# Design review: a helical minibinder on a basic, tyrosine-rich face of an MBL fold metallo-hydrolase

The site on this target, an MBL fold metallo-hydrolase from Sulfolobaceae, poses a mixed chemical problem. Lysines and an arginine give it positive charge, but they sit among tyrosines, leucines and an isoleucine that offer greasy or aromatic surface. A binder has to answer the charges without giving up close packing between them. Most of the site lies on helices, with a lysine and a proline contributed by loops.

Target sequence: MSIAKIQRNVYVIGGKLIDDNDTNAYLVYDDEKNYYTLIDTTTGANIRYVIESLLEILKGKDKLKYVILTSCKFENSGGLYYIYNLFKPITIAHFPDSIMIRKGECENRLYTPSPISLEIKQKQYILDNLLILLSKNITNGNIVVKYNDVLFSGSNTKITQYSKYIKYICDVNKCRSVSD

The starting binder was a 64-residue minibinder with two helices and a C-terminal loop.

Starting binder sequence: DPELFDKLDEIAFEIYLSALAFLKKLQKENPSDEIEKALDEVFNAYLSFIPKLNKADPRWRELQ

Co-folded model of the target and the binder:
């Protein structure tokens, strides 16, 4: 199973659900504006299952409006090339990780380059119901994304400063409840 | 011609979706390694084609 529903409008797209050596991405539905945003792209190692999962949820490839890359690291951006070519979404990353993704090279790891359509340079950016915050603690441009009480942290493990009013933290490996 | 590229993209996608739906049905009824291999081959053929189509399309050529 490469799909799990975390809550209303939030899905896990594995990656990790299929292969312990891969990572998760997350799909968020905006029910007011009727589109999906994908947060990260897995490593791409299991891209067939990722694409199958996306097609099952999206009900039309034009429904994937945004892809947000939390960092240029392979574990976040490795699958972007395939997703971009199929769905042609608006791709979003923060400077300077955006540059590394366009080059397909981050932290001595190579992957296929992809365009970044929207390069964020501000410390904070609001994309409809998503709050994008510069973290700059893993890479020079890594971000976290807040959606209601869910924090999408990517590869970032130092998220205490973002945890106010957060009940769930969804990273490349799993979603977990902040409180028992 | 933008219209031609859009039609080719749509045709390729519909062919892939049809093959995917058929093979997933067979896999659900009778799982096998041969069906799994067929799923991989159809997917890889589609993903080999789409970037080439995008590269030929002036609107998406900057991807290369």
């Amino acid at each position: 199973m490469s799909i799990a529903k975390i809550q209303r409008n939030v899905y896990v797209i594995g990656g990790k659900l299929i292969d312990d050596n891969d990572t998760n991405a997350y799909l968020v539905y905006d029910d007011e504006k009727n589109y999906y945003t994908l947060i990260d792209t897995t490593t791409g190692a299991n891209i067939r299952y990722v694409i199958e999962s996306l097609l099952e949820i999206l009900k039309g490839k034009d429904k994937l409006k945004y892809v947000i890359l939390t960092s240029c690291k392979f574990e976040n951006s490795g699958g972007l090339y395939y997703i971009y070519n199929l769905f042609k979404p608006i791709t979003i990353a923060h400077f300077p990780d955006s540059i590394m993704i366009r080059k397909g090279e981050c932290e001595n790891r190579l992957y296929t380059p992809s365009p970044i359509s929207l390069e964020i340079k501000q410390k904070q950016y609001i994309l409809d119901n998503l709050l994008i915050l510069l973290s700059k603690n893993i890479t020079n441009g890594n971000i976290v994304v807040k959606y209601n009480d869910v924090l999408f942290s990517g590869s970032n493990t130092k998220i205490t400063q973002y945890s106010k009013y957060i009940k769930y933290i969804c990273d490349v490996n799993k979603c977990r409840s902040v409180s028992d | 011609d933008p219209e031609l590229f859009d039609k080719l993209d749509e045709i390729a996608f519909e062919i892939y979706l049809s093959a995917l739906a058929f093979l997933k049905k067979l896999q659900k009824e009778n799982p096998s390694d041969e069906i799994e291999k067929a799923l991989d081959e159809v997917f890889n053929a589609y993903l080999s084609f789409i970037p080439k189509l995008n590269k030929a399309d002036p609107r998406w050529r900057e991807l290369q």

On helix 1, binder D9 paired with target K61 and K88, K24 paired with target E52, and F13 covered target L55 and K61. On helix 2, binder E36 and D40 both met target R48, F43 packed against target I47, R48 and I51, and N54 hydrogen-bonded with target N85 and K88. Binder W60 and L63, in the loop, lay against target Y84.

The structures and the outcomes below are all model predictions; no experiment has checked any of them. Each variant is compared with the reference, meaning the best design at that point.

## P2D/L39K

This variant combined P2D, near the start of helix 1, with L39K on helix 2. Per the model, binding after P2D/L39K, relative to the reference, moved downward.

Position 2 had no steady target contact before or after. Binder L39 had only grazed target R48 and E52; K39 lay against R48, putting two positive charges close together. That repulsion probably contributed, though the variant did not separate the two swaps. The reference stayed as it was.

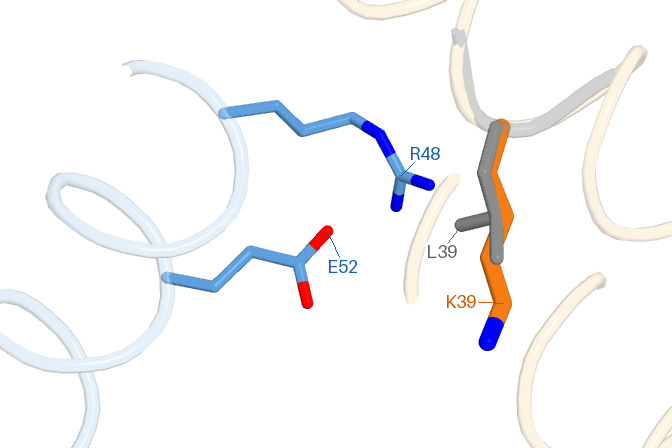
Close-up of L39K beside target R48 and E52, with the old side chain in gray, the new one in orange and the target's residues in blue. Dashes in these pictures mark polar contacts in a single prediction; the text goes by what most predictions agree on, which may be fewer bonds.

## L26K/W60Y

Here L26K, on helix 1, came with W60Y in the C-terminal loop. Change: L26K/W60Y. Predicted effect on the binder's hold on the target: tighter.

Position 26 made no steady contact with the target in either form. Binder W60 had packed on target Y84 and K88, while Y60 kept only K88. The interface therefore lost a contact, and the contacts do not explain the gain or show which swap earned it. Both swaps were carried forward into a new reference.

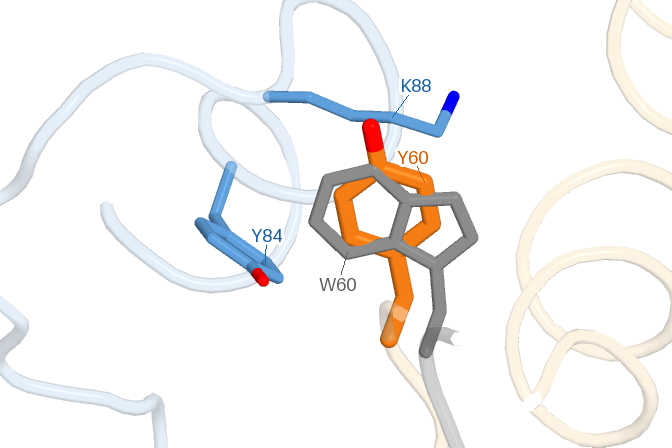
Close-up of W60Y beside target Y84 and K88.

## E36F/I50Y

Both swaps, E36F and I50Y, fell on helix 2. When E36F/I50Y was applied, contact with the target was predicted to weaken, by a large margin.

Binder E36 had held target R48 through a salt bridge and Y49 through a hydrogen bond; F36 had no steady contact at all. Y50 did reach more than I50 had, touching target L86 as well as N85. The likeliest reason for the loss is that an uncharged ring left R48 without one of its acidic partners, although a cost from I50Y cannot be excluded. The reference was unchanged.

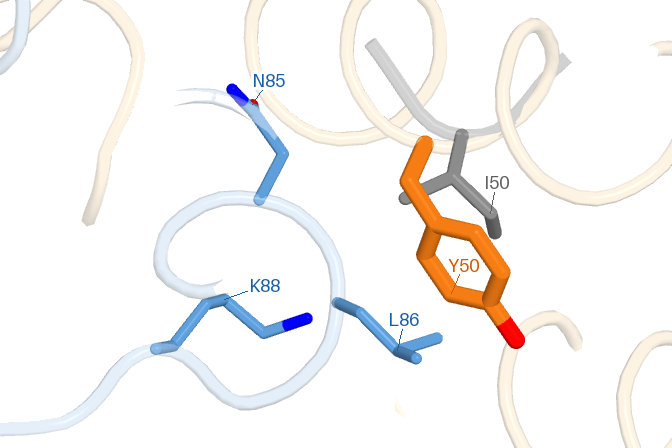
Close-up of I50Y beside target N85, L86 and K88.

## Y60N

This variant returned to the loop with Y60N alone. The modeled complex suggested that Y60N, versus the reference, did not change binding to the target.

Binder Y60 had packed on target K88, and N60, smaller and without a ring, made no steady contact. Since losing that contact cost nothing noticeable, it probably contributed little. That also makes it a weak explanation for the earlier gain with W60Y. The reference kept Y60.

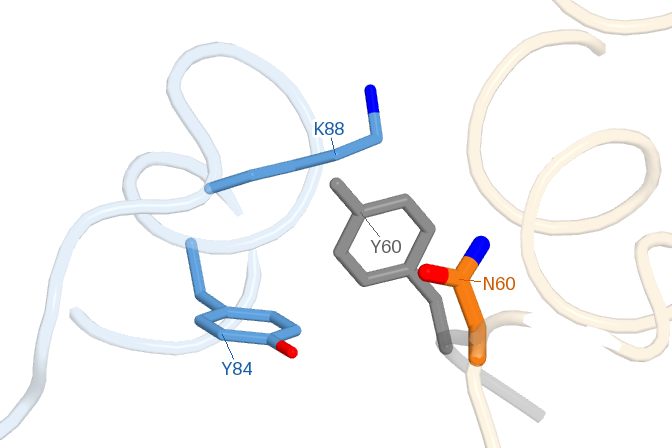
Close-up of Y60N beside target Y84 and K88.

## D40E/N54F

D40E and N54F were both on helix 2. If the binder underwent D40E/N54F, its complex with the target was expected to form far less readily.

E40 kept the salt bridge to target R48 but lost the packing that D40 had made there. Binder N54 had hydrogen-bonded with target N85, including its backbone, and with K88; F54 packed on both residues but could offer no hydrogen bonds from its side chain. Losing that polar match is a plausible cause, but the pair was not split. Binder P51 and Y60 also lost contacts with target N85 and K88. The reference stood.

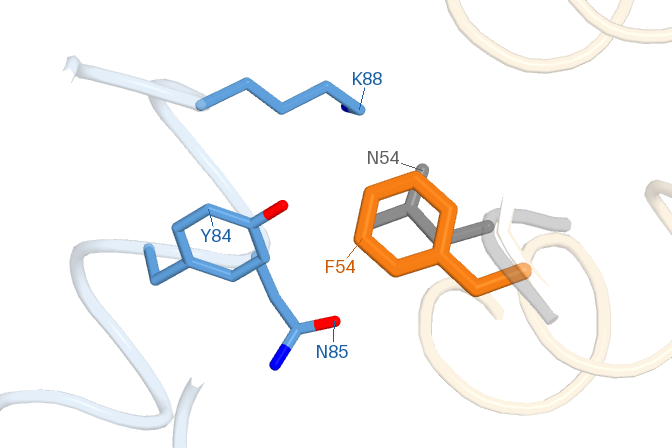
Close-up of N54F beside target Y84, N85 and K88.

## F5Y

The single swap F5Y was on helix 1. The F5Y variant — no gain and no loss, by prediction.

Neither F5 nor Y5 made a steady contact with the target. The added hydroxyl had nothing on the target to meet, which fits the flat result. F5 was retained.

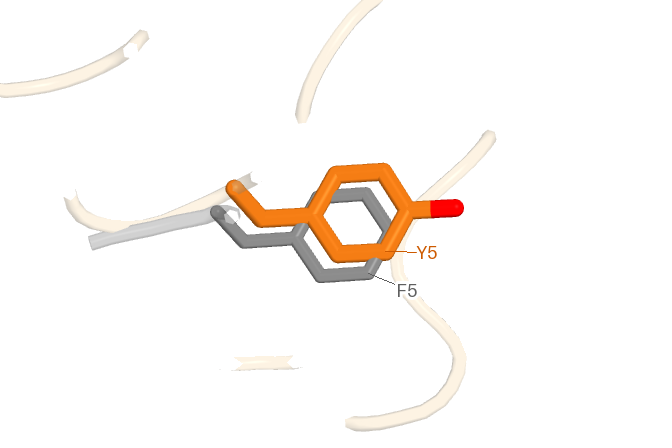
Close-up of F5Y, with no target residue close enough to be drawn.

## D9P/Y16R

D9P and Y16R both altered helix 1. Per the model, binding after D9P/Y16R, relative to the reference, moved sharply downward.

Binder D9 had paired with target K61 and K88, and P9 touched neither steadily. Y16 had only brushed target E52 and L55, and R16 made no steady contact. The whole pose shifted: F13 lost target L55 and L20 lost E52, while a few new contacts appeared, including D57 with target Y84. Loss of the acid facing two lysines probably mattered, but the shift and the second swap blur the cause. Neither swap was kept.

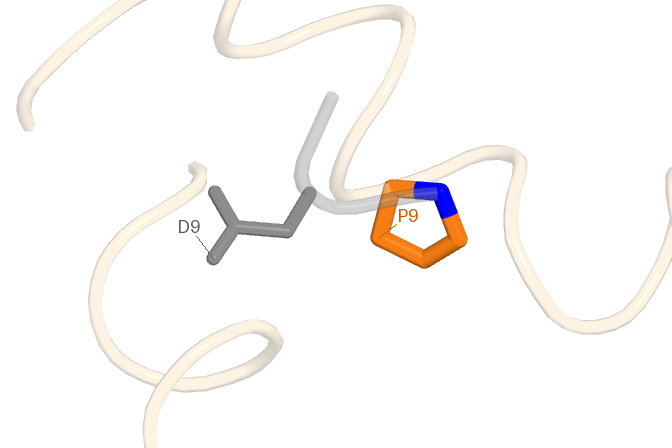
Close-up of D9P, with the old binder laid onto the new pose and no target residue close enough to be drawn.

## V42A

V42A trimmed a side chain on helix 2. Change: V42A. Predicted effect on the binder's hold on the target: neither tighter nor looser.

Position 42 had no steady target contact with either residue, so the smaller side chain gave up nothing at the interface. V42 remained in the reference.

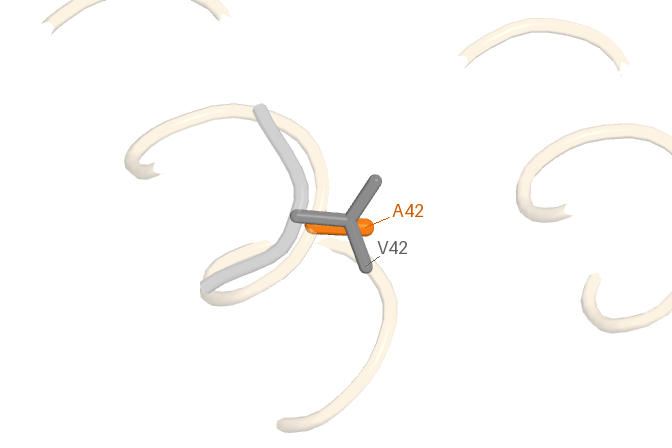
Close-up of V42A, with no target residue close enough to be drawn.

## N54D

N54D tested position 54 on its own. When N54D was applied, contact with the target was predicted to weaken.

D54 formed a salt bridge with target K88 but lost the hydrogen bonds that N54 had made with target N85. Binder D9 no longer paired with K88, and P51 lost its packing on target Y81 and N85. The new charge pair apparently did not repay those losses. The reference kept N54.

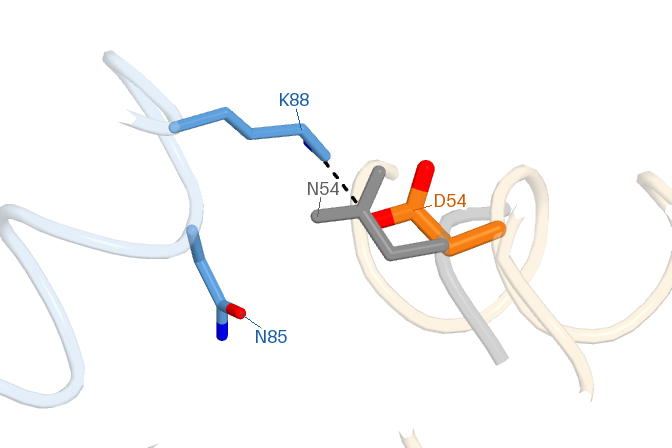
Close-up of N54D beside target N85 and K88.

## F43Y/Q64F

F43Y, on helix 2, was joined by Q64F at the end of the loop. The modeled complex suggested that F43Y/Q64F, versus the reference, greatly loosened binding to the target.

Binder F43 had packed on target I47, R48 and I51. Y43 kept R48, picked up E52, and lost both isoleucines. F64, by contrast, gained packing on target Y81, Y84, N85 and P115, where Q64 had touched nothing steadily. One likely factor is that tyrosine's polar hydroxyl suited the greasy isoleucine patch less well, but the blame cannot be divided. Neither swap went forward.

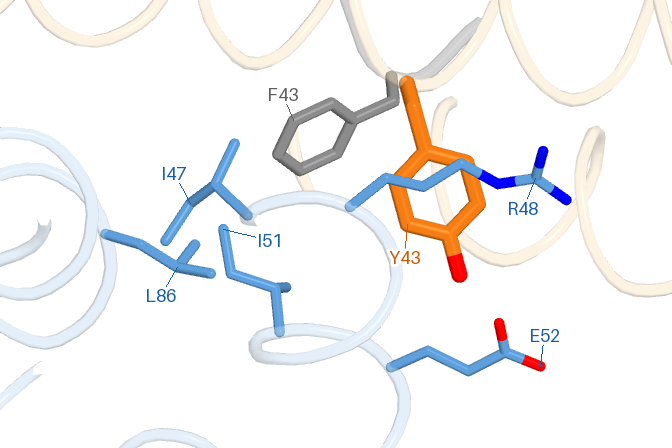
Close-up of F43Y beside target I47, R48, I51, E52 and L86.

## D9Y/L63V

D9Y on helix 1 was paired with L63V in the loop. If the binder underwent D9Y/L63V, its complex with the target was expected to form much less readily.

Y9 packed on target K88 but had no negative charge for K88 or K61. V63 kept its contact with target P115 and lost Y84, as might be expected of a shorter side chain. Binder P51 and N54 also lost contacts. The missing acid is a reasonable suspect, with the share due to L63V unknown. The reference did not change.

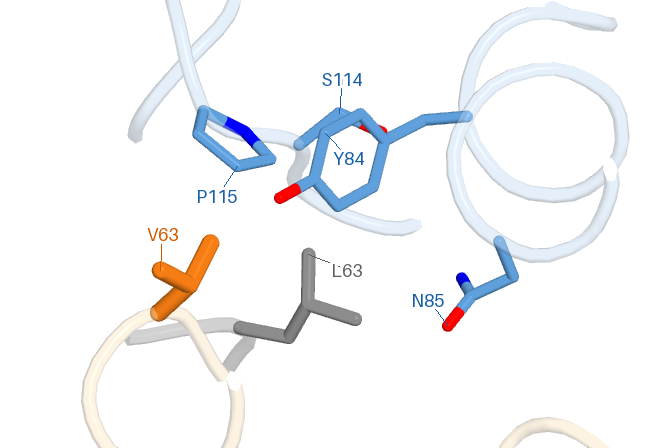
Close-up of L63V beside target Y84, N85, S114 and P115.

## D9Q/I50W

D9Q removed the charge on helix 1, and I50W enlarged a side chain on helix 2. The D9Q/I50W variant — a drop, predicted to bind the target far worse.

Q9 only grazed target K61 and K88. W50 packed on target Y82, N85 and L86, more than I50 had reached, while binder N54 lost its hydrogen bond to the backbone of N85. More contact at position 50 evidently did not compensate, perhaps because the salt bridges of D9 were gone. Both swaps were set aside.

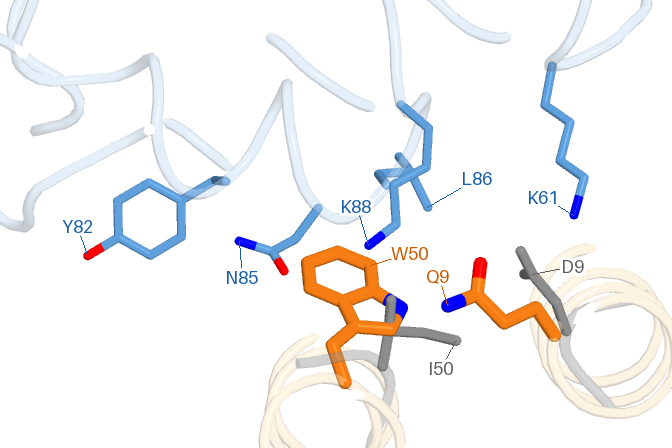
Close-up of I50W and D9Q with target K61, Y82, N85, L86 and K88.

## P51V

P51V was a single swap on helix 2. Per the model, binding after P51V, relative to the reference, moved upward.

V51 kept the packing on target Y81 and N85 that P51 had made. Binder F43 and L47 each gained contact with target L86, while I50 lost N85. The extra greasy contact around L86 may account for the gain. P51V was carried forward, giving a new reference.

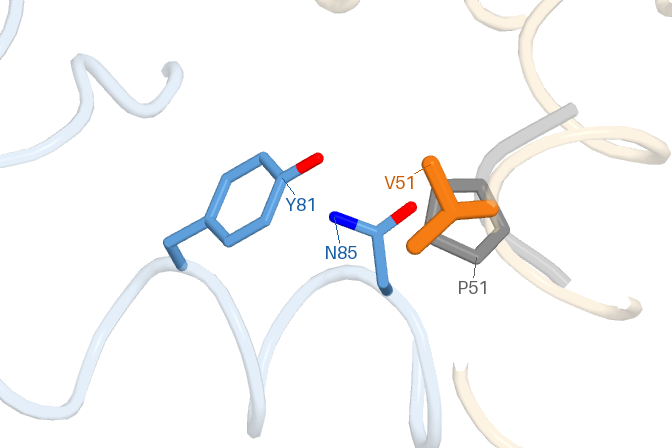
Close-up of P51V beside target Y81 and N85.

## D9Q/N54Q

D9Q appeared again, now with N54Q. Change: D9Q/N54Q. Predicted effect on the binder's hold on the target: much looser.

Q9 hydrogen-bonded with target K88 but lost both salt bridges. Q54, one carbon longer than asparagine, kept a hydrogen bond with target N85 and lost those to K88 and to the backbone of N85. Binder V51 also lost Y81 and N85. Weaker polar pairing at both positions fits the result, without showing which mattered more. The reference held.

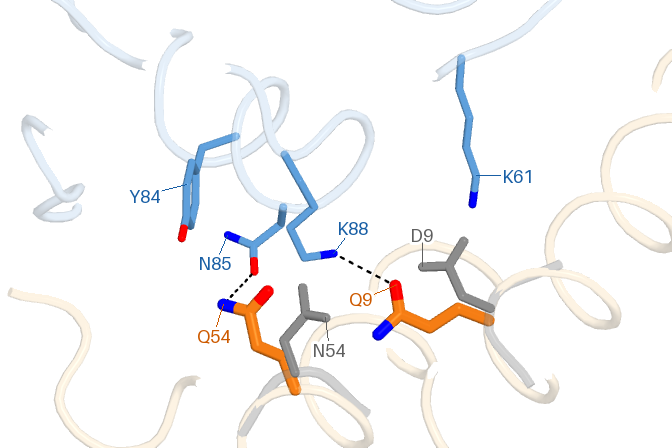
Close-up of N54Q and D9Q with target K61, Y84, N85 and K88.

## D9T/I50G

D9T on helix 1 came with I50G on helix 2. When D9T/I50G was applied, contact with the target was predicted to weaken severely.

T9 only grazed target K88. Binder I50 had packed on target L86, and G50, with no side chain, scarcely met N85. Binder F13, D40 and L63 each lost a contact too. Losing charge at one position and greasy bulk at the other could each have hurt. Neither swap was adopted.

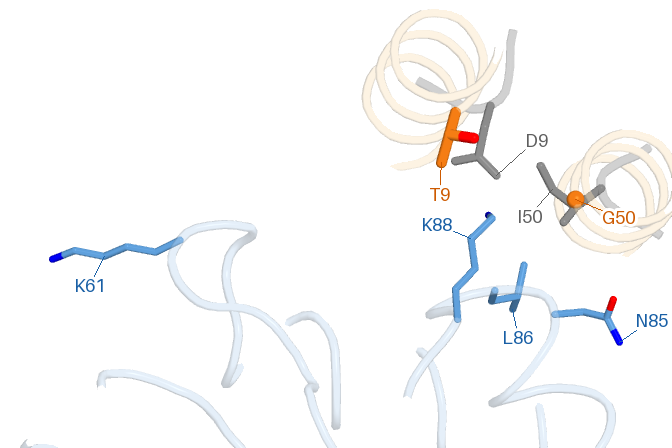
Close-up of D9T and I50G with target K61, N85, L86 and K88.

## The final design

The overall best was the reference after P51V: the starting binder plus L26K, W60Y and P51V. It was predicted to bind far better than the start, and its modeled interface was confident.

Final binder sequence: DPELFDKLDEIAFEIYLSALAFLKKKQKENPSDEIEKALDEVFNAYLSFIVKLNKADPRYRELQ

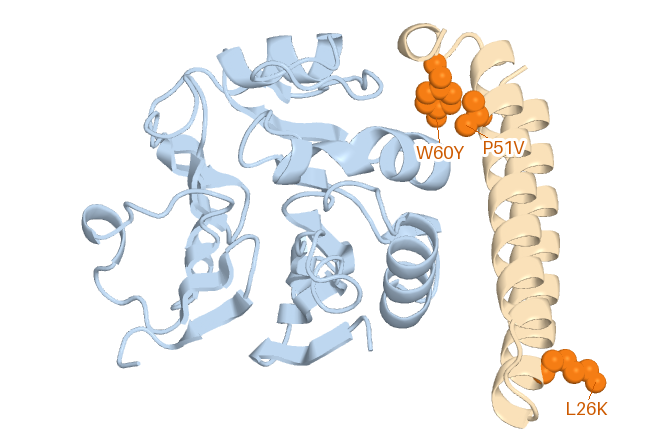
The whole final complex, with the target in pale blue, the binder in pale orange and the side chains that differ from the start shown as orange spheres.

## What this target wants from a binder

The predictions favor acids opposite the target's basic residues. Aspartate at position 9 faced K61 and K88, and every variant replacing it fell far behind, though always alongside another swap. E36 and D40 met R48 in a similar way; their replacements were also tested only in pairs. A lysine at position 39 is best avoided, because it sits against R48.

Position 54 favors asparagine, whose hydrogen bonds reached both N85 and K88. Aspartate alone was predicted to be worse there, and phenylalanine and glutamine came out far worse in paired variants.

Between the charges, the site favors greasy side chains of fitting size. Valine at position 51 has the clearest support, since it was tested alone. Phenylalanine at 43 and isoleucine at 50 look worth keeping, but their replacements were never isolated. Larger aromatics at 50 added contacts without a predicted benefit. Position 60 tolerated asparagine in place of tyrosine, and F5Y and V42A made no difference, so positions 5 and 42 leave room for changes made for other reasons.